The binder, an antibody Fv, covers a largely helical surface of the bacterial chaperone modulator CbpM, where small and hydrophobic side chains lie beside a cluster of arginines. All the structures and outcomes here are computed, and none has been measured.

The target's sequence: MNESIDEPHAYRAEAHYEVTIEHVCLACGTDEQTIEVLVHEGVLDVAGHRPQDWRFDAAALARARRAVRLMRELHVNAAGVALALDLMDE

The starting design: VH: EVQLVESGGGLVQPGGSLRLSCAASGFTISNSLMHWVRQAPGKGLEWVASIFALAGIKSYADSVKGRFTISADTSKNTAYLQMNSLRAEDTAVYYCARAPQDDSDDSNALLRLFMDYWGQGTLVTVSS VL: DIQMTQSPSSLSASVGDRVTITCRASQSISSLLAWYQQKPGKAPKLLIYSATTLQSGVPSRFSGSRSGTDFTLTISSLQPEDFATYYCQQSGSLTYTFGQGTKVEIK

In silico complex, binder last:
């Protein structure tokens, strides 16, 4: 069991951190309720039942920041942001 | 053009109070993580308190919890540190610092959890 | 509060030497660690954030790495302007604590 978590390459390094909802708020410049709505609407995929238990990796954090910007710039709800982000992923 | 100017330091007796101010210009503090960090003469950096006003997030070092209160007045673009029940070990230069304001790369959002701009500091001396 | 144990407390090295400084967190902080440089009479300067990412404008001789709760700052070829005290600082629990610092002296 020597190379599983220590393999030095870029794509695995991206999944090495988990941040809390408070960190996401700080990084995205928004409040907890906004992040909660994004999770409950399926924009963000996280494990855990309660917001204080959620952990976000690098991809989830980047998606959260993108979603928050779109909600502000386009004045769309979480369902609209979910659609917009799915289209951009393609 | 970004500036942080600390003020309000001075000489105070043990048990006394002071309020420090951090006047910000060149950015808006309401959606920026703001910090107070102190450095005793000849010693290392010690984090004191932080505020993210937009989300109502505040945190304090154990050494100051219950005695210090961090706050922000967004209309004056100023952060504050209210220091009560001061002790000799609170003697230090107090720095105000902010998190980086923006990065165009969404994958670098964690930069905003750290401190890129620091003021010149204000000296607090607690002398018995 | 999360304790950051930084070593060594001080070191002396010659120009051109490789210098390493370590920090260990008392609990998991993910990759939420930064390194700062402070010169006498000046405020600290951010060098590295998120354990490994170099801040804009910082020379490439500086690098950071992580293994679990152990973090390392490396200066690959020490320069005279690198005389300073270096600090790690964690953001893992919203308590933003610093290591005690490492003073680097140039011979």

Numbering runs sequentially along each chain, following no antibody scheme. Binder residues are marked VH or VL, and unmarked residues belong to the target.

At the outset, CDR-H1 and CDR-H2 gather around Leu26, the light chain meets Glu22 and His23, and CDR-H3 stretches from His23 to Leu61, Arg65 and Arg69. Each mutant is built on the current lead and compared with it, beginning with the starting design.

## An amide for an acid

What does VH Asp103→Asn do? It scores level with the current lead and is not kept. This CDR-H3 aspartate only grazes Arg65, and asparagine likewise brushes Arg65 and Arg69. Although VH Ala109 loses touch with Leu61, there is no salt bridge here to give up, which may explain the indifference.

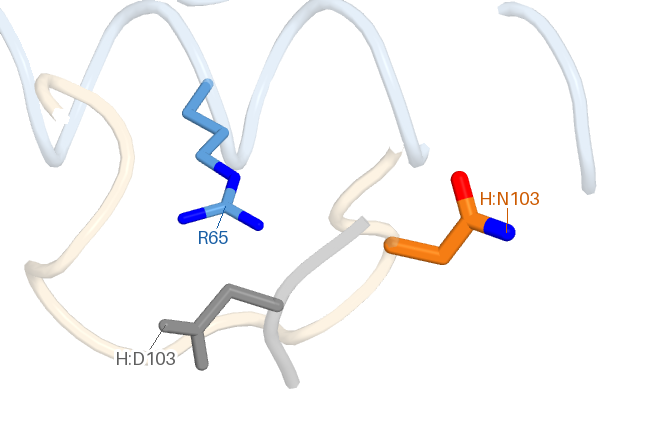
VH Asp103→Asn near Arg65, with the old binder overlaid on the new pose, the old side chain gray, the new one orange and the target blue. Throughout, dashed lines are the polar contacts of just the one model drawn; the text follows the consensus of the predictions, so the two can differ.

## Two light-chain loops

How does VL Ser31→Glu/Leu94→Tyr fare? The pair is expected to hurt and is dropped. VL Ser31 in CDR-L1 skims Tyr17, while VL Leu94 in CDR-L3 rests against Glu22. The mutant has no reliable pose, so we cannot tell whether added charge or added bulk is responsible.

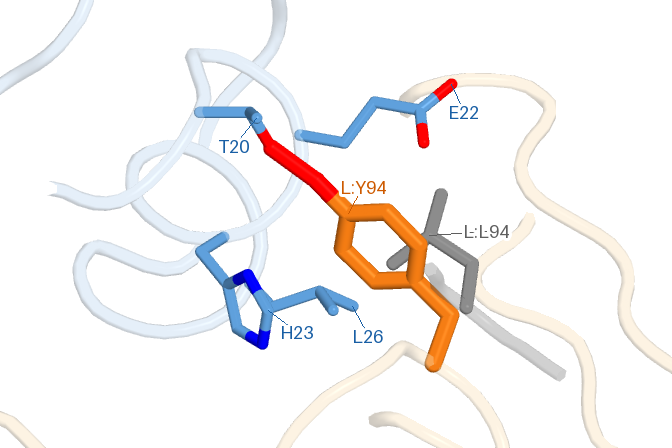
VL Leu94→Tyr with Thr20, Glu22, His23 and Leu26.

## A pair in CDR-H3

Now take VH Asp106→Met/Leu113→Tyr: where does it land? Far below the current lead, which stays. VH Asp106 forms salt bridges with Arg65 and Arg69, which methionine cannot do, and VH Leu113 lies against His23 and Leu26. With both replaced, the binder cannot be placed with confidence, and neither change can be singled out.

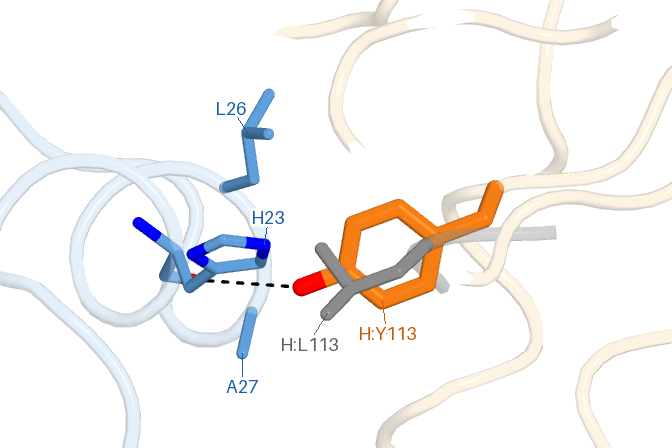
VH Leu113→Tyr with His23, Leu26 and Ala27.

## The tyrosine alone

And VH Leu113→Tyr by itself? It scores below the current lead, though less severely than the pair, and is discarded. Tyrosine keeps the Leu26 contact and hydrogen-bonds to His23, but the pose shifts. VH Leu54 reaches Asp31, while VH Ala109 and VH Leu110 both leave Leu61. The larger ring seems to buy its hydrogen bond at the cost of hydrophobic packing nearby.

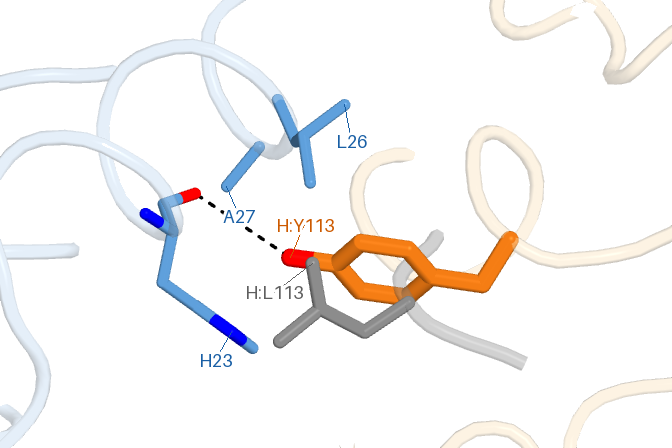
The single change VH Leu113→Tyr beside His23, Leu26 and Ala27.

## Rings on both chains

What should we expect from VH Asp106→Tyr/Ser93→His, the second change being in VL? The prediction hardly moves, and neither is kept. VH Tyr106 trades the aspartate's salt bridges for a backbone hydrogen bond with Arg65, and VL His93, like the serine, just brushes His23. Those salt bridges look dispensable, though their loss may be offset as VH Arg112 moves away from the like-charged Arg65.

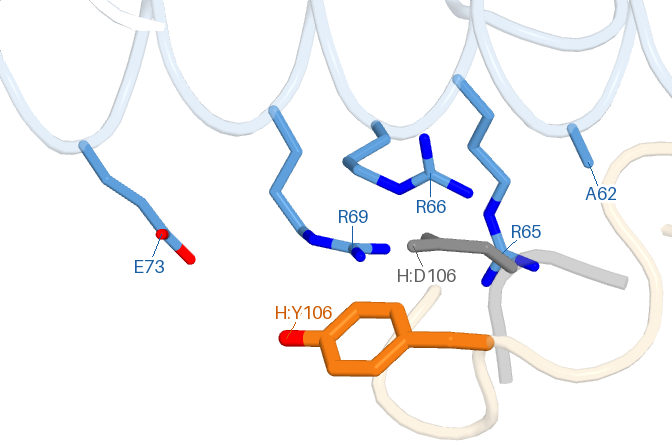
VH Asp106→Tyr among Ala62, Arg65, Arg66, Arg69 and Glu73.

## A glycine and an aspartate

Does VH Leu113→Gly/VL Ser91→Asp help or hurt? It is expected to hurt badly and is set aside. Glycine removes the side chain that covers His23 and Leu26, while aspartate adds charge where VL Ser91 makes a backbone hydrogen bond with His23. Either could unsettle this patch, and no dependable pose emerges to distinguish them.

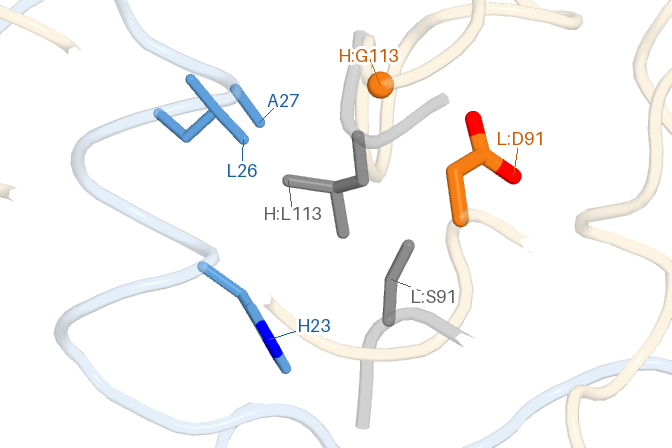
VH Leu113→Gly/VL Ser91→Asp with His23, Leu26 and Ala27.

## Beta-branched side chains

What comes of VH Ala109→Thr/VL Leu32→Val? A tie, so the current lead stands. VH Thr109 exchanges packing against Leu61 and Arg65 for a backbone hydrogen bond with Arg65. VL Val32 gives up the leucine's His23 contact and only skims Tyr17. VL Ser91 loses its bond to His23, while VH Arg112 gains Cys28 and Gly29, so gains and losses may cancel.

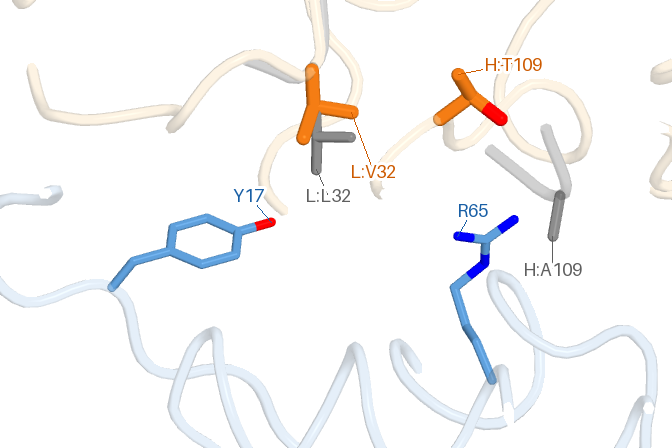
VH Ala109→Thr/VL Leu32→Val near Tyr17 and Arg65, with the old binder overlaid on the new pose.

## Early in CDR-H3

How does VH Gln101→Leu compare? It scores above the current lead and takes its place. Glutamine has no lasting contact, whereas leucine settles on Ala27, a natural partner for a nonpolar side chain. The pose also shifts: VH Asp103 forms a salt bridge with Arg65, VH Ser107 gains a backbone hydrogen bond with Tyr17, and CDR-H2 lets go of Glu22 and Thr30. The benefit may therefore extend beyond the new contact.

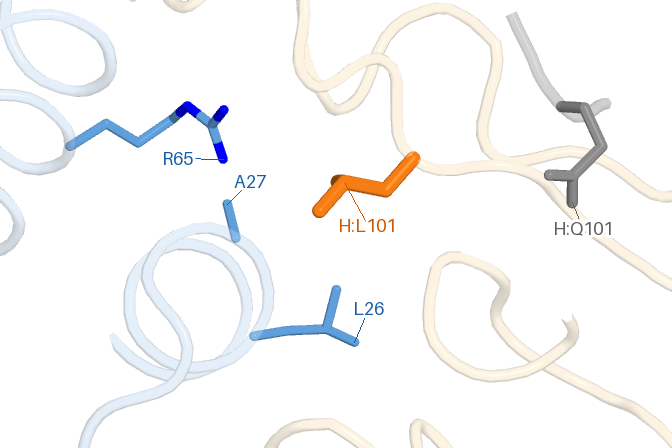
VH Gln101→Leu with Leu26, Ala27 and Arg65, the old binder overlaid on the new pose.

## Charge in CDR-H2

What happens with VH Ile57→Asp? The mutant scores far below the current lead and goes no further. The isoleucine now leans on Leu26, and with aspartate no trustworthy pose is found. A carboxylate against a leucine would shed water without gaining a polar partner, a plausible reason for the drop.

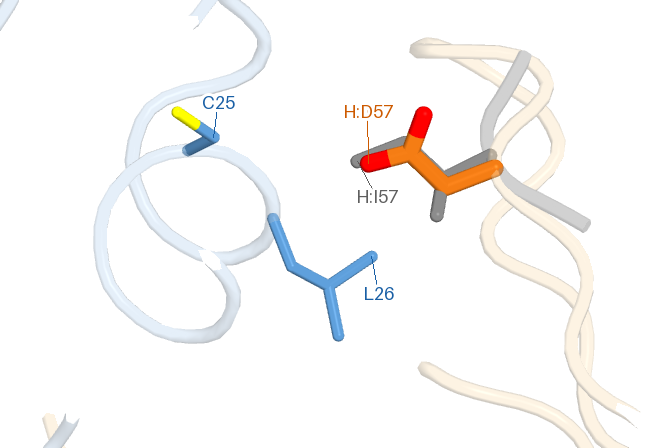
VH Ile57→Asp beside Cys25 and Leu26.

## The arginine in CDR-H3

Where does VH Arg112→Leu leave us? It is expected to help and is carried forward. The arginine has no stable contact in the current lead, while leucine nestles against Leu61 and Arg65. Removing positive charge near an arginine-rich helix and adding hydrophobic surface probably both contribute. The binder also adopts a different pose, so the contacts that follow start from a new arrangement.

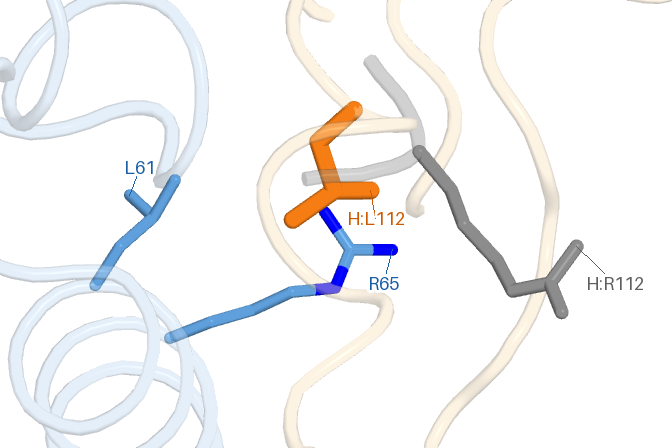
VH Arg112→Leu with Leu61 and Arg65, the old binder overlaid on the new pose.

## Trimming CDR-H1

Does VH Asn31→Gly matter? It scores about the same and is not adopted. Asparagine lies against Arg69 and makes a backbone hydrogen bond with Arg65. Glycine loses the packing but keeps the bond, and VH Leu54 picks up Arg72. The side chain apparently contributes little.

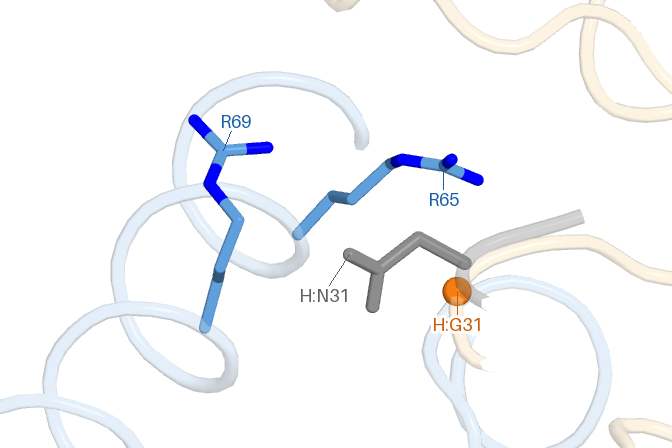
VH Asn31→Gly near Arg65 and Arg69.

## An acid in CDR-H1

Then what about VH Asn31→Asp? No real difference is expected, and asparagine stays. Aspartate preserves the backbone bond with Arg65 and adds a salt bridge to Arg69. Surface salt bridges often gain little over the hydration they replace. All three residues share the backbone bond, which may be what counts here.

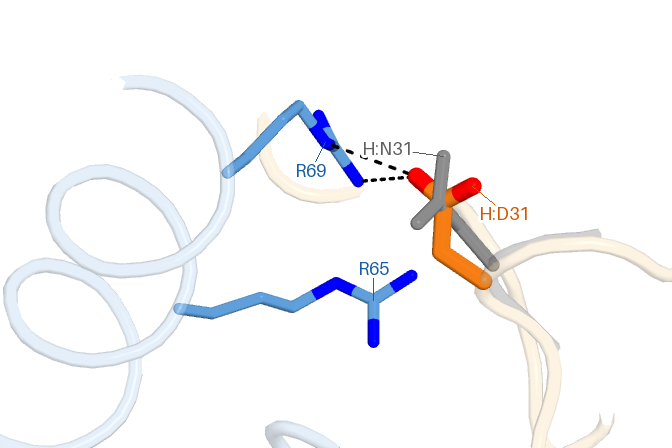
VH Asn31→Asp near Arg65 and Arg69.

## A ring in CDR-L3

What is the effect of VL Leu94→Phe? It is expected to hurt a great deal and is rejected. In this pose, leucine fits against Glu22, His23 and Leu26, whereas phenylalanine retains only Glu22. A flat, rigid ring seems a poor match for this stretch of helix, consistent with the earlier mutant carrying tyrosine here.

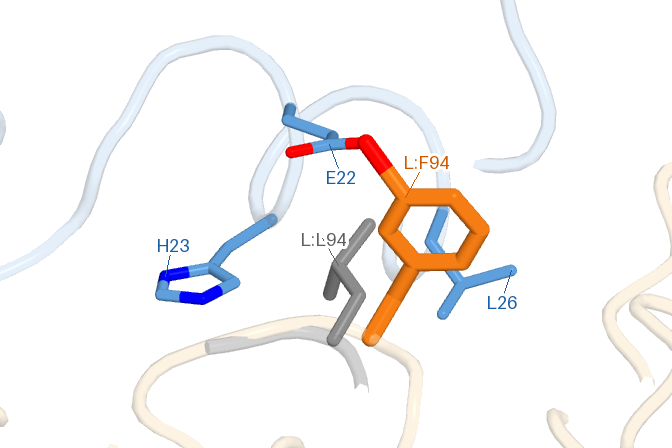
VL Leu94→Phe against Glu22, His23 and Leu26.

## The middle of CDR-H3

How does VH Asp105→Tyr score? Below the current lead, so aspartate remains. Yet aspartate has no steady partner, while tyrosine both lies against Arg66 and hydrogen-bonds to it. The contacts do not explain this result, though losing negative charge near the arginines could play a part.

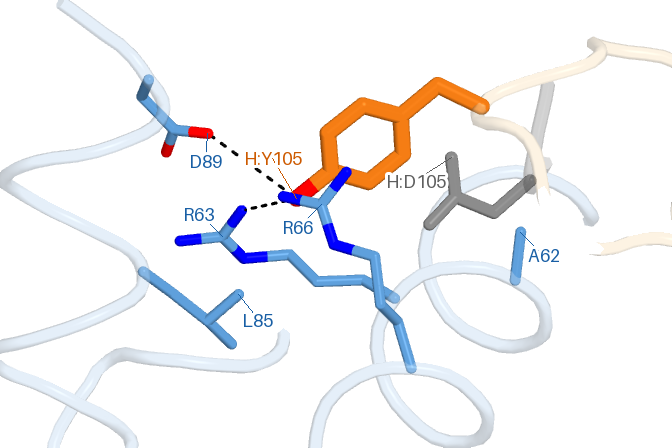
VH Asp105→Tyr with Ala62, Arg63, Arg66, Leu85 and Asp89.

## Hydrophobic changes in VL

What does VL Ser30→Phe/Leu94→Ile bring? It scores above the current lead and replaces it. In CDR-L1, VL Phe30 keeps the serine's Glu18 contact and extends to Arg55, while VL Ile94 holds Glu22, His23 and Leu26 as leucine does. VL Ser31 gains a backbone hydrogen bond with Glu18, and VH Ile57 regains Leu26. The ring's reach is a tempting explanation, but neither change is tested alone.

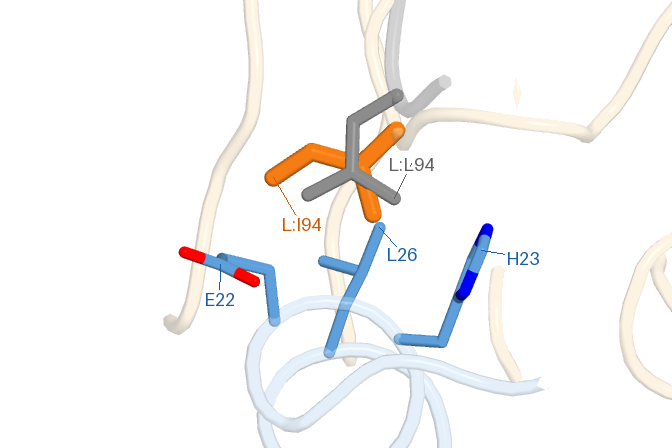
VL Leu94→Ile against Glu22, His23 and Leu26.

## A larger aromatic in CDR-H2

What follows from VH Phe52→Trp? It is expected to hurt, and phenylalanine is retained. Both rings cover Ala27, Cys28 and Gly29, but with tryptophan, VH Ile57 comes off Leu26. The extra bulk appears to cost a neighbor its contact without finding a new one.

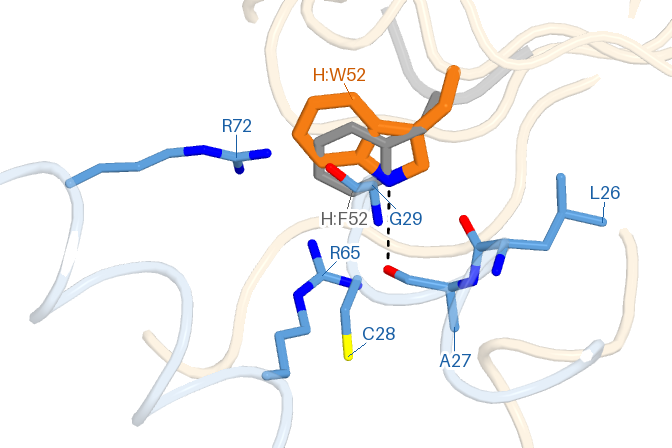
VH Phe52→Trp with Leu26, Ala27, Cys28, Gly29, Arg65 and Arg72.

## The edge of CDR-H2

Does VH Lys58→Ile make a difference? The mutant scores alongside the current lead and is not kept. Lysine and isoleucine both merely graze Leu26, so the position is probably too peripheral for hydrophobicity to count.

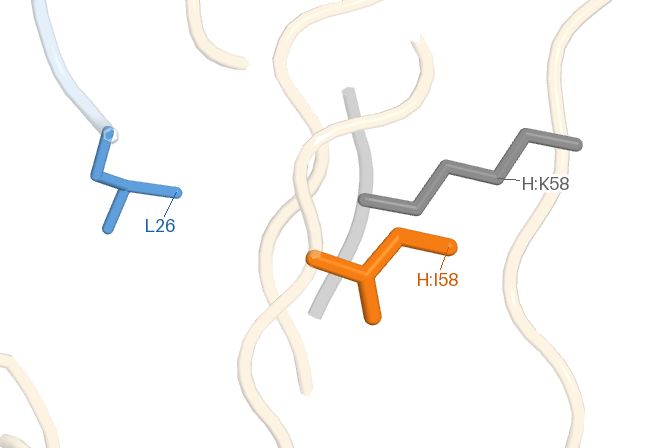
VH Lys58→Ile near Leu26.

## What this surface asks of a binder

The best design carries VH Gln101→Leu/Arg112→Leu and VL Ser30→Phe/Leu94→Ile. It scores far above the starting design, with a confidently predicted interface.

Its sequence: VH: EVQLVESGGGLVQPGGSLRLSCAASGFTISNSLMHWVRQAPGKGLEWVASIFALAGIKSYADSVKGRFTISADTSKNTAYLQMNSLRAEDTAVYYCARAPLDDSDDSNALLLLFMDYWGQGTLVTVSS VL: DIQMTQSPSSLSASVGDRVTITCRASQSIFSLLAWYQQKPGKAPKLLIYSATTLQSGVPSRFSGSRSGTDFTLTISSLQPEDFATYYCQQSGSITYTFGQGTKVEIK

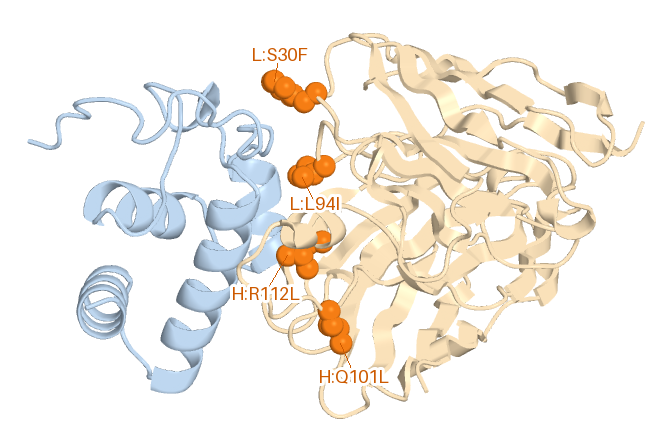
The final complex, with the target pale blue, the binder pale orange and the side chains that differ from the start as orange spheres.

The predictions favor aliphatic side chains across the central patch: VH Leu33 and VH Ile57 on Leu26, VL Ile94 on Glu22, His23 and Leu26, VH Leu113 on His23 and Leu61, and VH Leu112 on Leu61 and Arg65. Leucine is also preferred to glutamine at VH 101, although its Ala27 contact does not persist in the final model.

Aromatic rings appear to suit particular places, with VH Phe52 over Ala27 to Gly29 and VL Phe30 against Glu18 and Arg55. Backbone hydrogen bonds link VH Asn31 with Arg65, VL Ser31 with Glu18 and VL Ser91 with His23. VH Asp103 pairs with Arg69, but an added salt bridge from VH 31 brings no expected gain.

The predictions disfavor aspartate at VH 57, arginine at VH 112, rings at VL 94, tyrosine at VH 105 or VH 113, and tryptophan at VH 52. Above all, they favor nonpolar side chains sized to fit without displacing their neighbors.